Student: The target is the putative Se/S carrier protein-like domain-containing protein from Carboxydocella.

Target sequence: MIRELIKLKNFCCLVFSSAQQALAAEHIVDTRALPALIIPTPRIITASCGLSLKCRLEDEATVTAVLRAEGIEPEACYICTEGQLPVLKWKGT

Starting nanobody: DVQLVESGGGVVQPGGSLRLSCVASGYIDDIDLMGWYRQAPGKEREKVAHIFYFGFTYYADSAKGRFTISRDESKNTVYLQMNSLRPEDTAAYYCRARSLRGFRSYWGQGTLVTVSS

Backbone model:
Amino acid sequence: MIRELIKLKNFCCLVFSSAQQALAAEHIVDTRALPALIIPTPRIITASCGLSLKCRLEDEATVTAVLRAEGIEPEACYICTEGQLPVLKWKGT
Amino acid sequence: DVQLVESGGGVVQPGGSLRLSCVASGYIDDIDLMGWYRQAPGKEREKVAHIFYFGFTYYADSAKGRFTISRDESKNTVYLQMNSLRPEDTAAYYCRARSLRGFRSYWGQGTLVTVSS
Repeated sequence: MIRELIKLKNFCCLVFSSAQQALAAEHIVDTRALPALIIPTPRIITASCGLSLKCRLEDEATVTAVLRAEGIEPEACYICTEGQLPVLKWKGT
Repeated sequence: DVQLVESGGGVVQPGGSLRLSCVASGYIDDIDLMGWYRQAPGKEREKVAHIFYFGFTYYADSAKGRFTISRDESKNTVYLQMNSLRPEDTAAYYCRARSLRGFRSYWGQGTLVTVSS
């Protein structure tokens, strides 16, 4: 397994309002071959759902744009950095 | 490259059980998802079940409660336990592995499952 994305320590974490929304987002990632990975939501992040999408900082805008075009608005996006608390990048509306 | 070899298909009566196996080899460190799809004659291929690298599983509605996907990491093998089989489960069953390298999928050759009296 290429562990580069799995092991990436500085990344964006898209959180969702439900498991149904998270799985719908994963389906889009899968069918569109987006550069994102479904992960368990980091425990330190307070979120409505235990499933999240992880992506590189530079890929987040593209991933989010595709999800929004398909009618999915993530609950929030956090920037996760090794050894630091997650930083809210934006909150969905 | 990833190679997938399915086995375990066969002919069973309604209500019977089968266990499908898929052995992965090659560049398997890149795989974040493995799963099973099926295609009945004249129909489109459909998702049956997925298992993600962290153990989370997904089932299509047609499989819930009857099929179980599992993984033996020591053998690089994914299983589909199929219980309470019905004639509509008759199909070719394909193993899929999704690679994080290029976000592409690899497919096995398929194993045939026939459920009939």

Tutor: All structures and binding effects here are computed predictions, not experimental measurements.

Student: Numbering each chain sequentially, what happens when the binder's aspartate 30 goes to proline and leucine 33 to isoleucine?

Tutor: That design is expected to be a much weaker binder. These CDR1 residues only graze the target's Ile2 and Glu26 beforehand, and no reliable pose remains. Proline may distort the loop, though neither edit is tested alone.

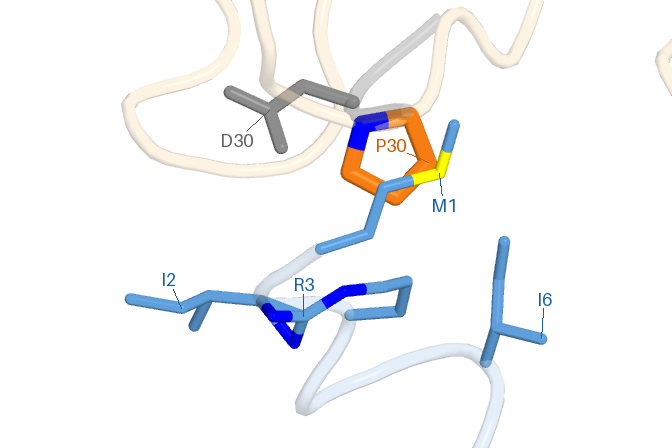
Aspartate 30 to proline near target Ile2 and Ile6, with old side chains gray, new ones orange and target residues blue. Dashes in these pictures mark polar contacts in a single prediction; the discussion ignores those that don't recur across predictions.

Student: What about phenylalanine 56 to serine with arginine 98 to serine?

Tutor: Again we expect a much weaker binder, with no dependable pose. The small serines replace a CDR2 ring lying against target Leu23 and Leu51, and a CDR3 arginine forming salt bridges with target Glu26 and Asp30.

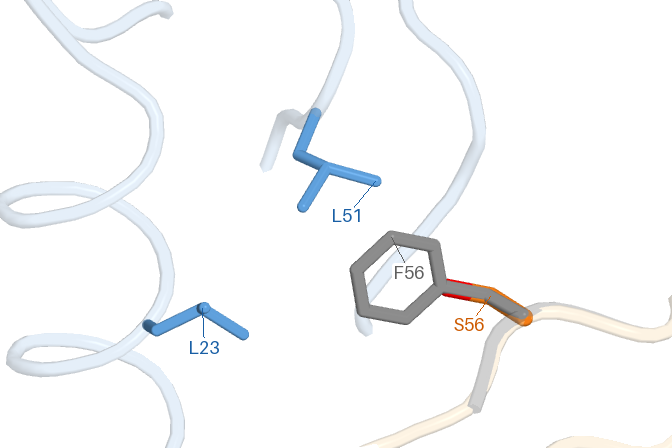
Phenylalanine 56 to serine, overlaid on the earlier pose, near target Leu23 and Leu51.

Student: And leucine 100 to phenylalanine, in CDR3?

Tutor: A weaker binder is expected. Leucine touches target Ile6 and Leu37; the ring keeps Ile6 but trades Leu37 for Ile2, perhaps fitting this hydrophobic patch less well.

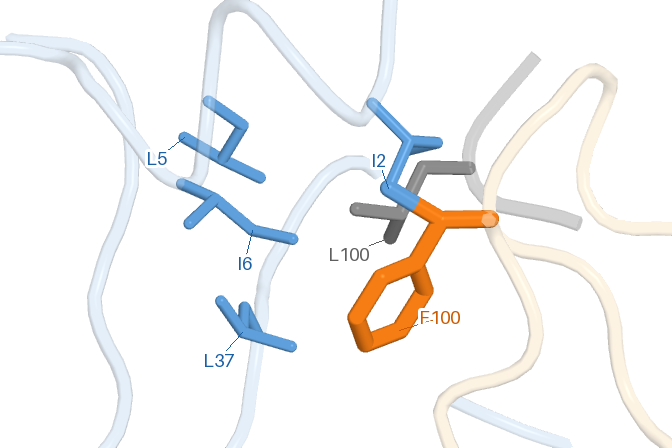
Leucine 100 to phenylalanine among target Ile2, Ile6 and Leu37.

Student: Next door, serine 99 to threonine?

Tutor: This is expected to be a weaker binder. Neither residue touches the target consistently, so the contacts offer no clear explanation.

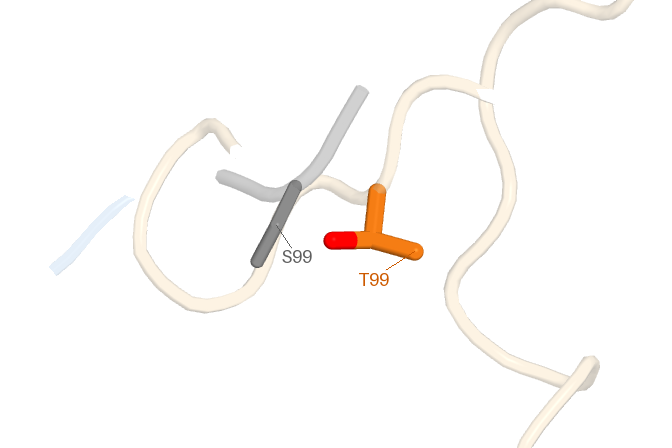
Serine 99 to threonine, with no target residue close enough to draw.

Student: What does arginine 98 to asparagine do?

Tutor: It gives what should be a much weaker binder, whose placement is uncertain. Short, neutral asparagine cannot reproduce the salt bridges to target Glu26 and Asp30, suggesting that arginine's reach or charge matters.

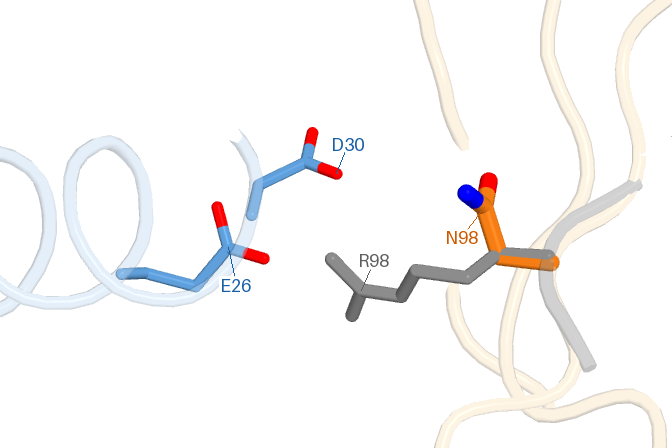
Arginine 98 to asparagine, overlaid on the earlier pose, near target Glu26 and Asp30.

Student: Aspartate 32 to tryptophan, together with phenylalanine 54 to serine?

Tutor: Expect a much weaker binder, again without a trustworthy pose. Binder Asp32 rests on target Leu37, while Phe54 covers target Ile38, Ile39, Pro40 and Leu51. Either added bulk or the loss of that hydrophobic cover could be responsible.

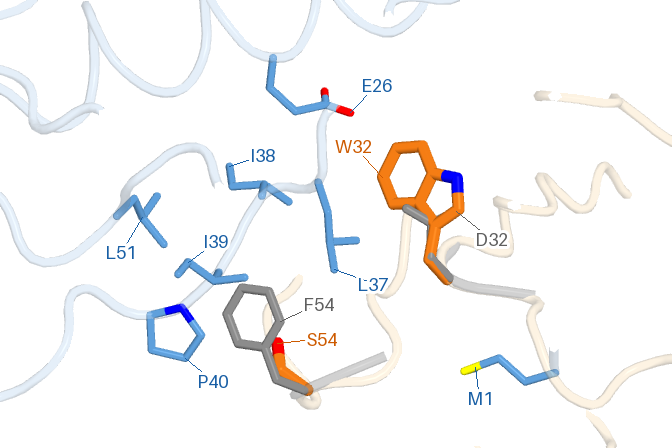
Aspartate 32 to tryptophan and phenylalanine 54 to serine, overlaid on the earlier pose, near target Leu37 through Pro40.

Student: How about phenylalanine 52 to isoleucine and tyrosine 58 to methionine, both in CDR2?

Tutor: The pair is expected to make a much weaker binder. Phenylalanine spans target Glu26 and Ile38, whereas isoleucine reaches only Ile38. Methionine settles against target Leu23 and Glu26, where tyrosine only skims Leu23, apparently without compensating.

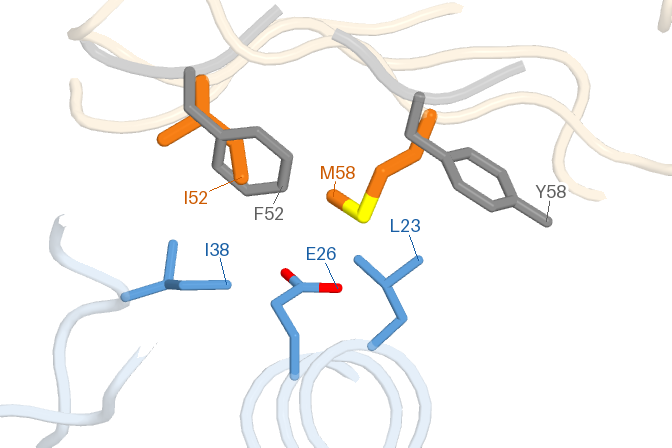
Phenylalanine 52 to isoleucine and tyrosine 58 to methionine beside target Leu23, Glu26 and Ile38.

Student: And tyrosine 58 to asparagine?

Tutor: This is expected to be a stronger binder, and it becomes the working design. Both side chains merely brush target Leu23, so the contacts leave the gain unexplained.

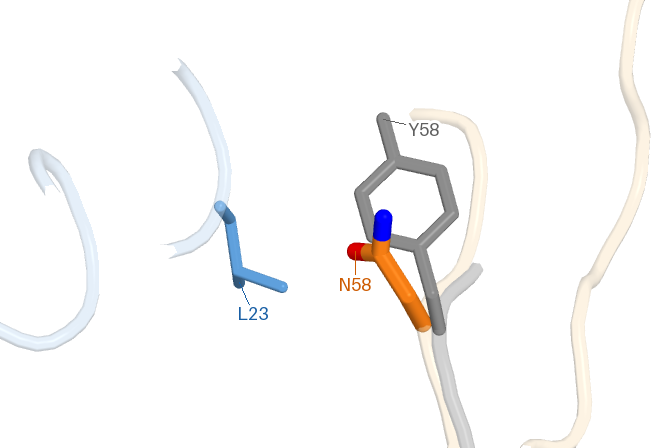
Tyrosine 58 to asparagine near target Leu23.

Student: Then phenylalanine 52 to leucine?

Tutor: We expect a much weaker binder. Like isoleucine, leucine keeps target Ile38 and loses Glu26. The broad, flat ring seems necessary to span helix and strand.

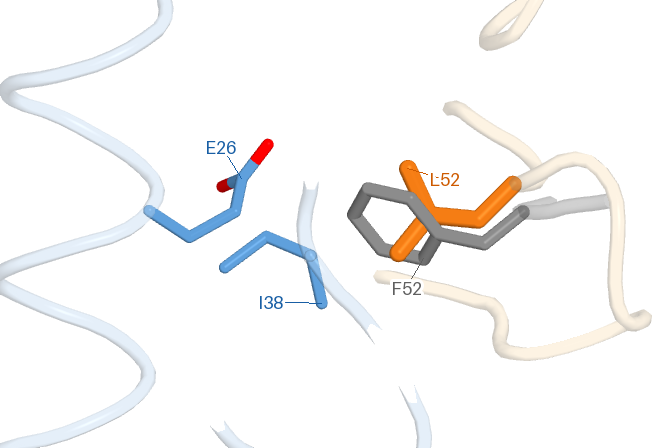
Phenylalanine 52 to leucine near target Glu26 and Ile38.

Student: What of aspartate 30 to lysine with leucine 100 to isoleucine?

Tutor: A much weaker binder is expected, and no convincing pose emerges. In the working design, binder Asp30 contacts target Ile2, and Leu100 contacts target Ile6 and Leu37. Charge reversal and altered branching cannot be separated here.

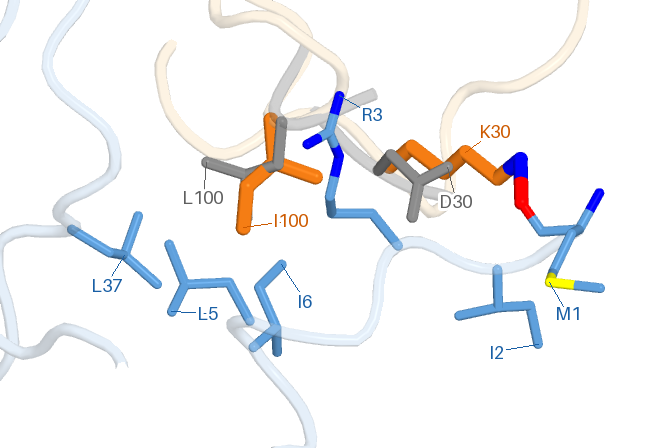
Aspartate 30 to lysine and leucine 100 to isoleucine near target Ile2, Ile6 and Leu37.

Student: Aspartate 30 to glutamate, plus phenylalanine 103 to tyrosine?

Tutor: The result is expected to be a stronger binder, and both edits enter the working design. Glutamate retains the contact with target Ile2. In CDR3, the ring moves from target Leu5 and Pro35 to Ala33, and tyrosine hydrogen-bonds to the backbone of target Ala36. That bond may help, but neither edit is isolated.

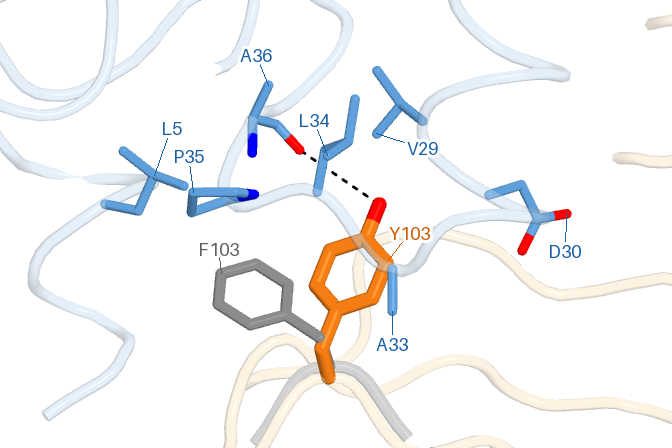
Phenylalanine 103 to tyrosine near target Leu5, Ala33, Pro35 and Ala36.

Student: What about aspartate 32 to tyrosine?

Tutor: It is expected to be a much weaker binder. Tyrosine keeps target Leu37 and adds Ile38, including a hydrogen bond to its backbone. However, binder Tyr53 loses target Leu37, and Arg98 loses its salt bridge to target Glu26. The larger residue may displace its neighbours.

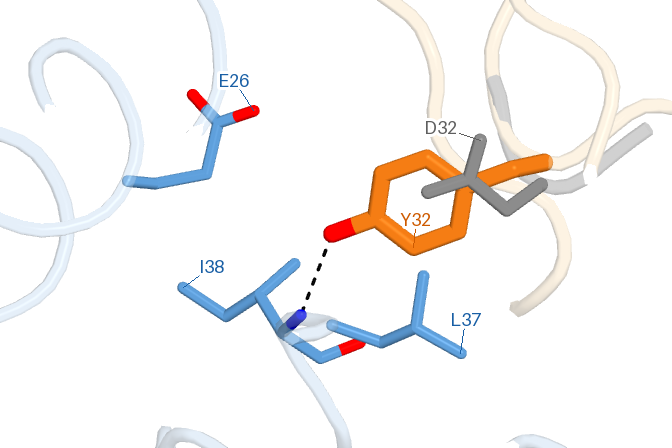
Aspartate 32 to tyrosine near target Glu26, Leu37 and Ile38.

Student: Suppose aspartate 32 to tyrosine comes with leucine 33 to phenylalanine?

Tutor: We expect a weaker binder than the working design. Tyrosine brings the same gains and losses, and binder Leu100 also leaves target Leu37. Phenylalanine lies against target Asp30, where leucine only grazes Glu26, and may soften the penalty.

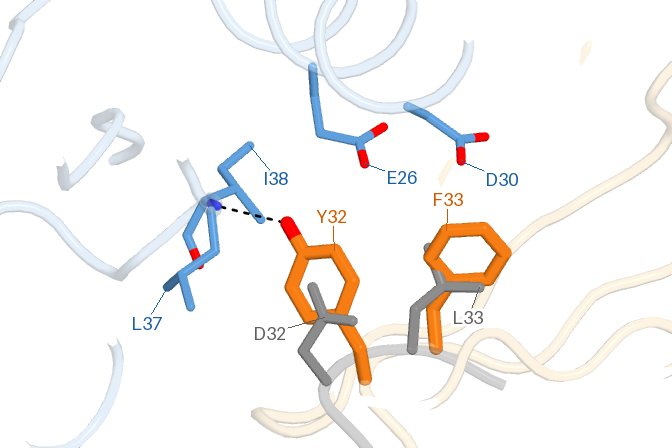
Aspartate 32 to tyrosine and leucine 33 to phenylalanine near target Asp30, Leu37 and Ile38.

Student: Or aspartate 32 to tyrosine with histidine 50 to lysine?

Tutor: That too should be a weaker binder. Histidine hardly reaches target Asp30, while lysine forms salt bridges with both it and Glu26. Tyrosine still touches target Leu37, but the pose shifts and binder Arg98 loses Glu26, so lysine may partly replace an existing interaction.

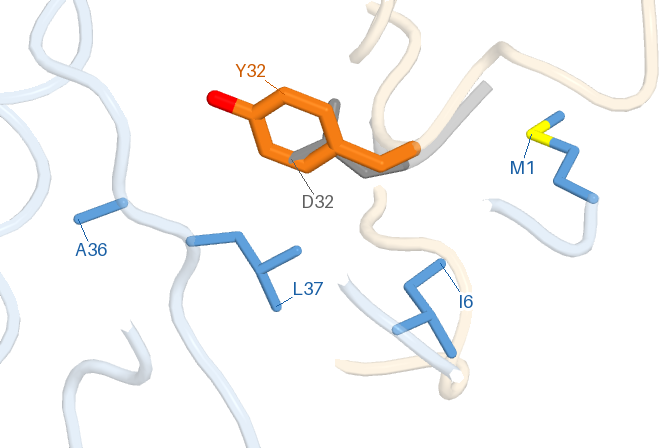
Aspartate 32 to tyrosine near target Ile6, Ala36 and Leu37.

Student: Leucine 100 to phenylalanine with tyrosine 103 to phenylalanine?

Tutor: A weaker binder is expected. Position 100 keeps target Leu37 but exchanges Ile2 and Ile6 for Leu5. Position 103 touches more of the target's Ala33 to Pro35 loop but loses the hydrogen bond to Ala36. Either change could contribute.

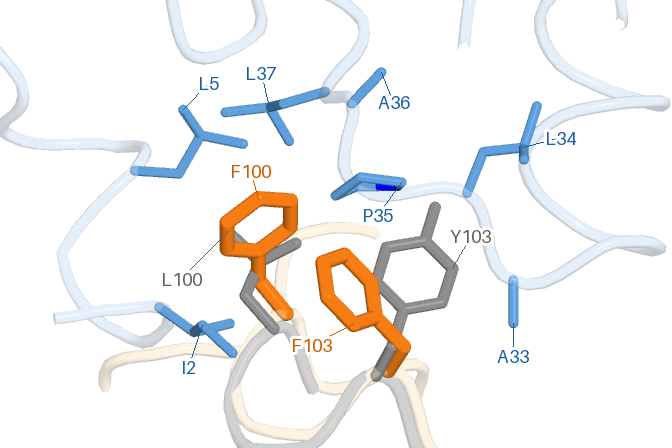
Leucine 100 and tyrosine 103, each to phenylalanine, near target Leu5 and Ala33 through Leu37.

Student: And arginine 96 to glutamate with tyrosine 103 to asparagine?

Tutor: Expect a much weaker binder, with no credible pose. Glutamate puts a negative charge where arginine pairs with target Asp30, probably causing repulsion, and asparagine removes the ring that sits on target Ala33.

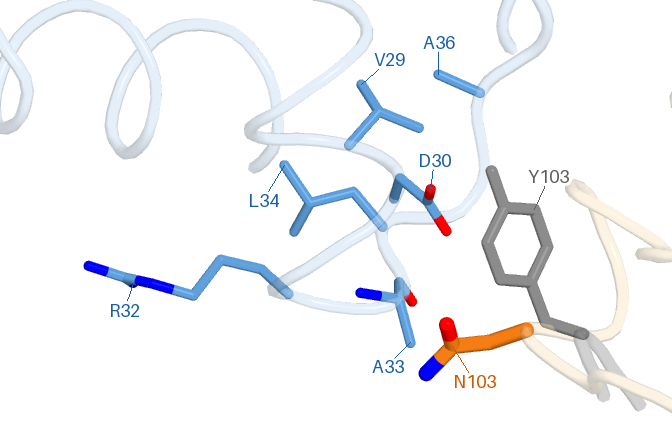
Tyrosine 103 to asparagine, overlaid on the earlier pose, near target Ala33 and Ala36.

Student: How does leucine 33 to phenylalanine fare with phenylalanine 56 to leucine?

Tutor: This is expected to be a stronger binder, and the working design takes both edits. Position 33 goes from skimming target Glu26 to resting on target Asp30, while position 56 keeps Leu51 and releases Leu23. Binder Arg98 exchanges both salt bridges for hydrogen bonds to the backbone of target Leu34 and Ala36. Binder Asp32 now sits near the like-charged target Glu26, so not every change looks helpful.

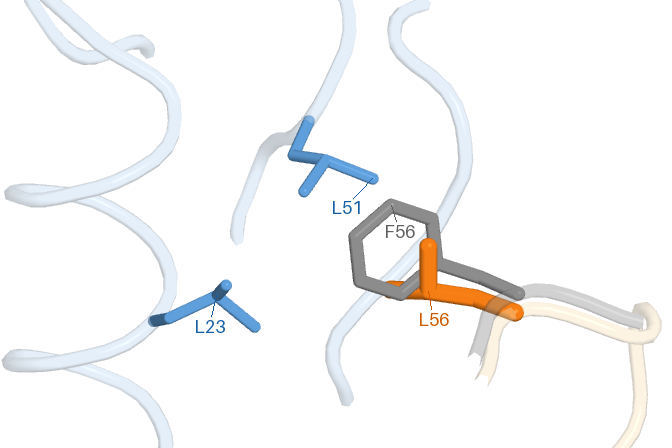
Phenylalanine 56 to leucine near target Leu23 and Leu51.

Student: Tyrosine 103 to glycine?

Tutor: We expect a much weaker binder. Tyrosine now covers target Ala33, Leu34 and Pro35, whereas glycine only brushes Ile2, and binder Arg98 loses its bond to Leu34. The ring probably anchors CDR3 against this loop.

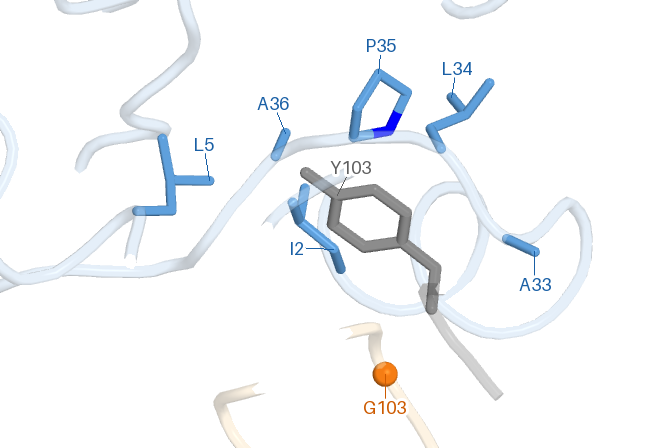
Tyrosine 103 to glycine near target Ala33, Leu34 and Pro35.

Student: What about tyrosine 53 to phenylalanine with leucine 56 to valine?

Tutor: The variant is expected to be a much weaker binder. Position 53 still touches target Ile6 and Leu37, and position 56 still touches Leu51. Binder Arg98 regains its salt bridge to target Asp30 but loses its bond to Ala36. These contacts do not readily explain so large a drop.

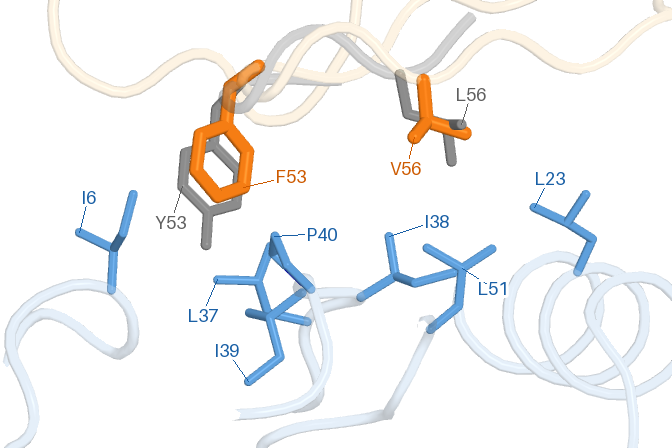
Tyrosine 53 to phenylalanine and leucine 56 to valine near target Ile6, Leu37 and Leu51.

Student: Which design is best overall?

Tutor: The working design carrying Glu30, Phe33, Leu56, Asn58 and Tyr103. It is expected to be a much stronger binder than the starting nanobody, with a confidently predicted interface.

Final sequence: DVQLVESGGGVVQPGGSLRLSCVASGYIDEIDFMGWYRQAPGKEREKVAHIFYFGLTNYADSAKGRFTISRDESKNTVYLQMNSLRPEDTAAYYCRARSLRGYRSYWGQGTLVTVSS

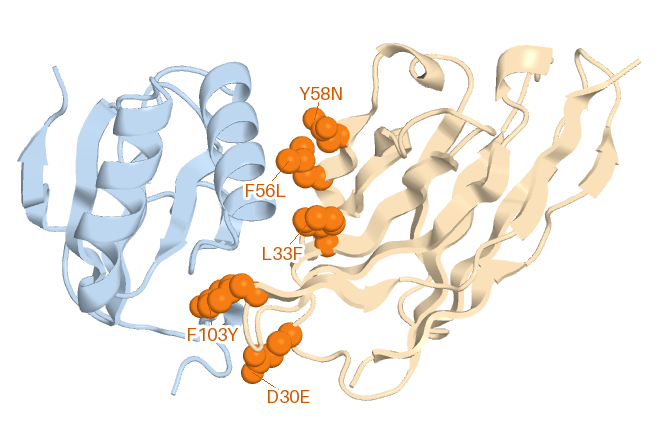
The final complex, with the target pale blue, the binder pale orange and side chains differing from the start as orange spheres.

Student: So what does this target want from a binder?

Tutor: The predictions favor aromatic CDR2 residues over its hydrophobic strands: binder Phe52 spanning target Glu26 and Ile38, Tyr53 on Ile6 and Leu37, and Phe54 across Ile38 to Pro40 and Leu51. Leucine at binder position 56 also meets Leu51, with Phe33 against target Asp30 and asparagine at the margin, position 58.

In CDR3, they favor Arg96 paired with target Asp30, Arg98 reaching acidic side chains or the loop backbone, Leu100 on target Ile6 and Leu37, and Tyr103 against target Ala33 to Pro35.

They disfavor bulky rings at binder positions 32 and 100, aliphatic replacements at 52, shortening Arg98 and removing the ring at 103. Extra contacts alone do not ensure stronger predicted binding, particularly when neighbouring residues lose theirs.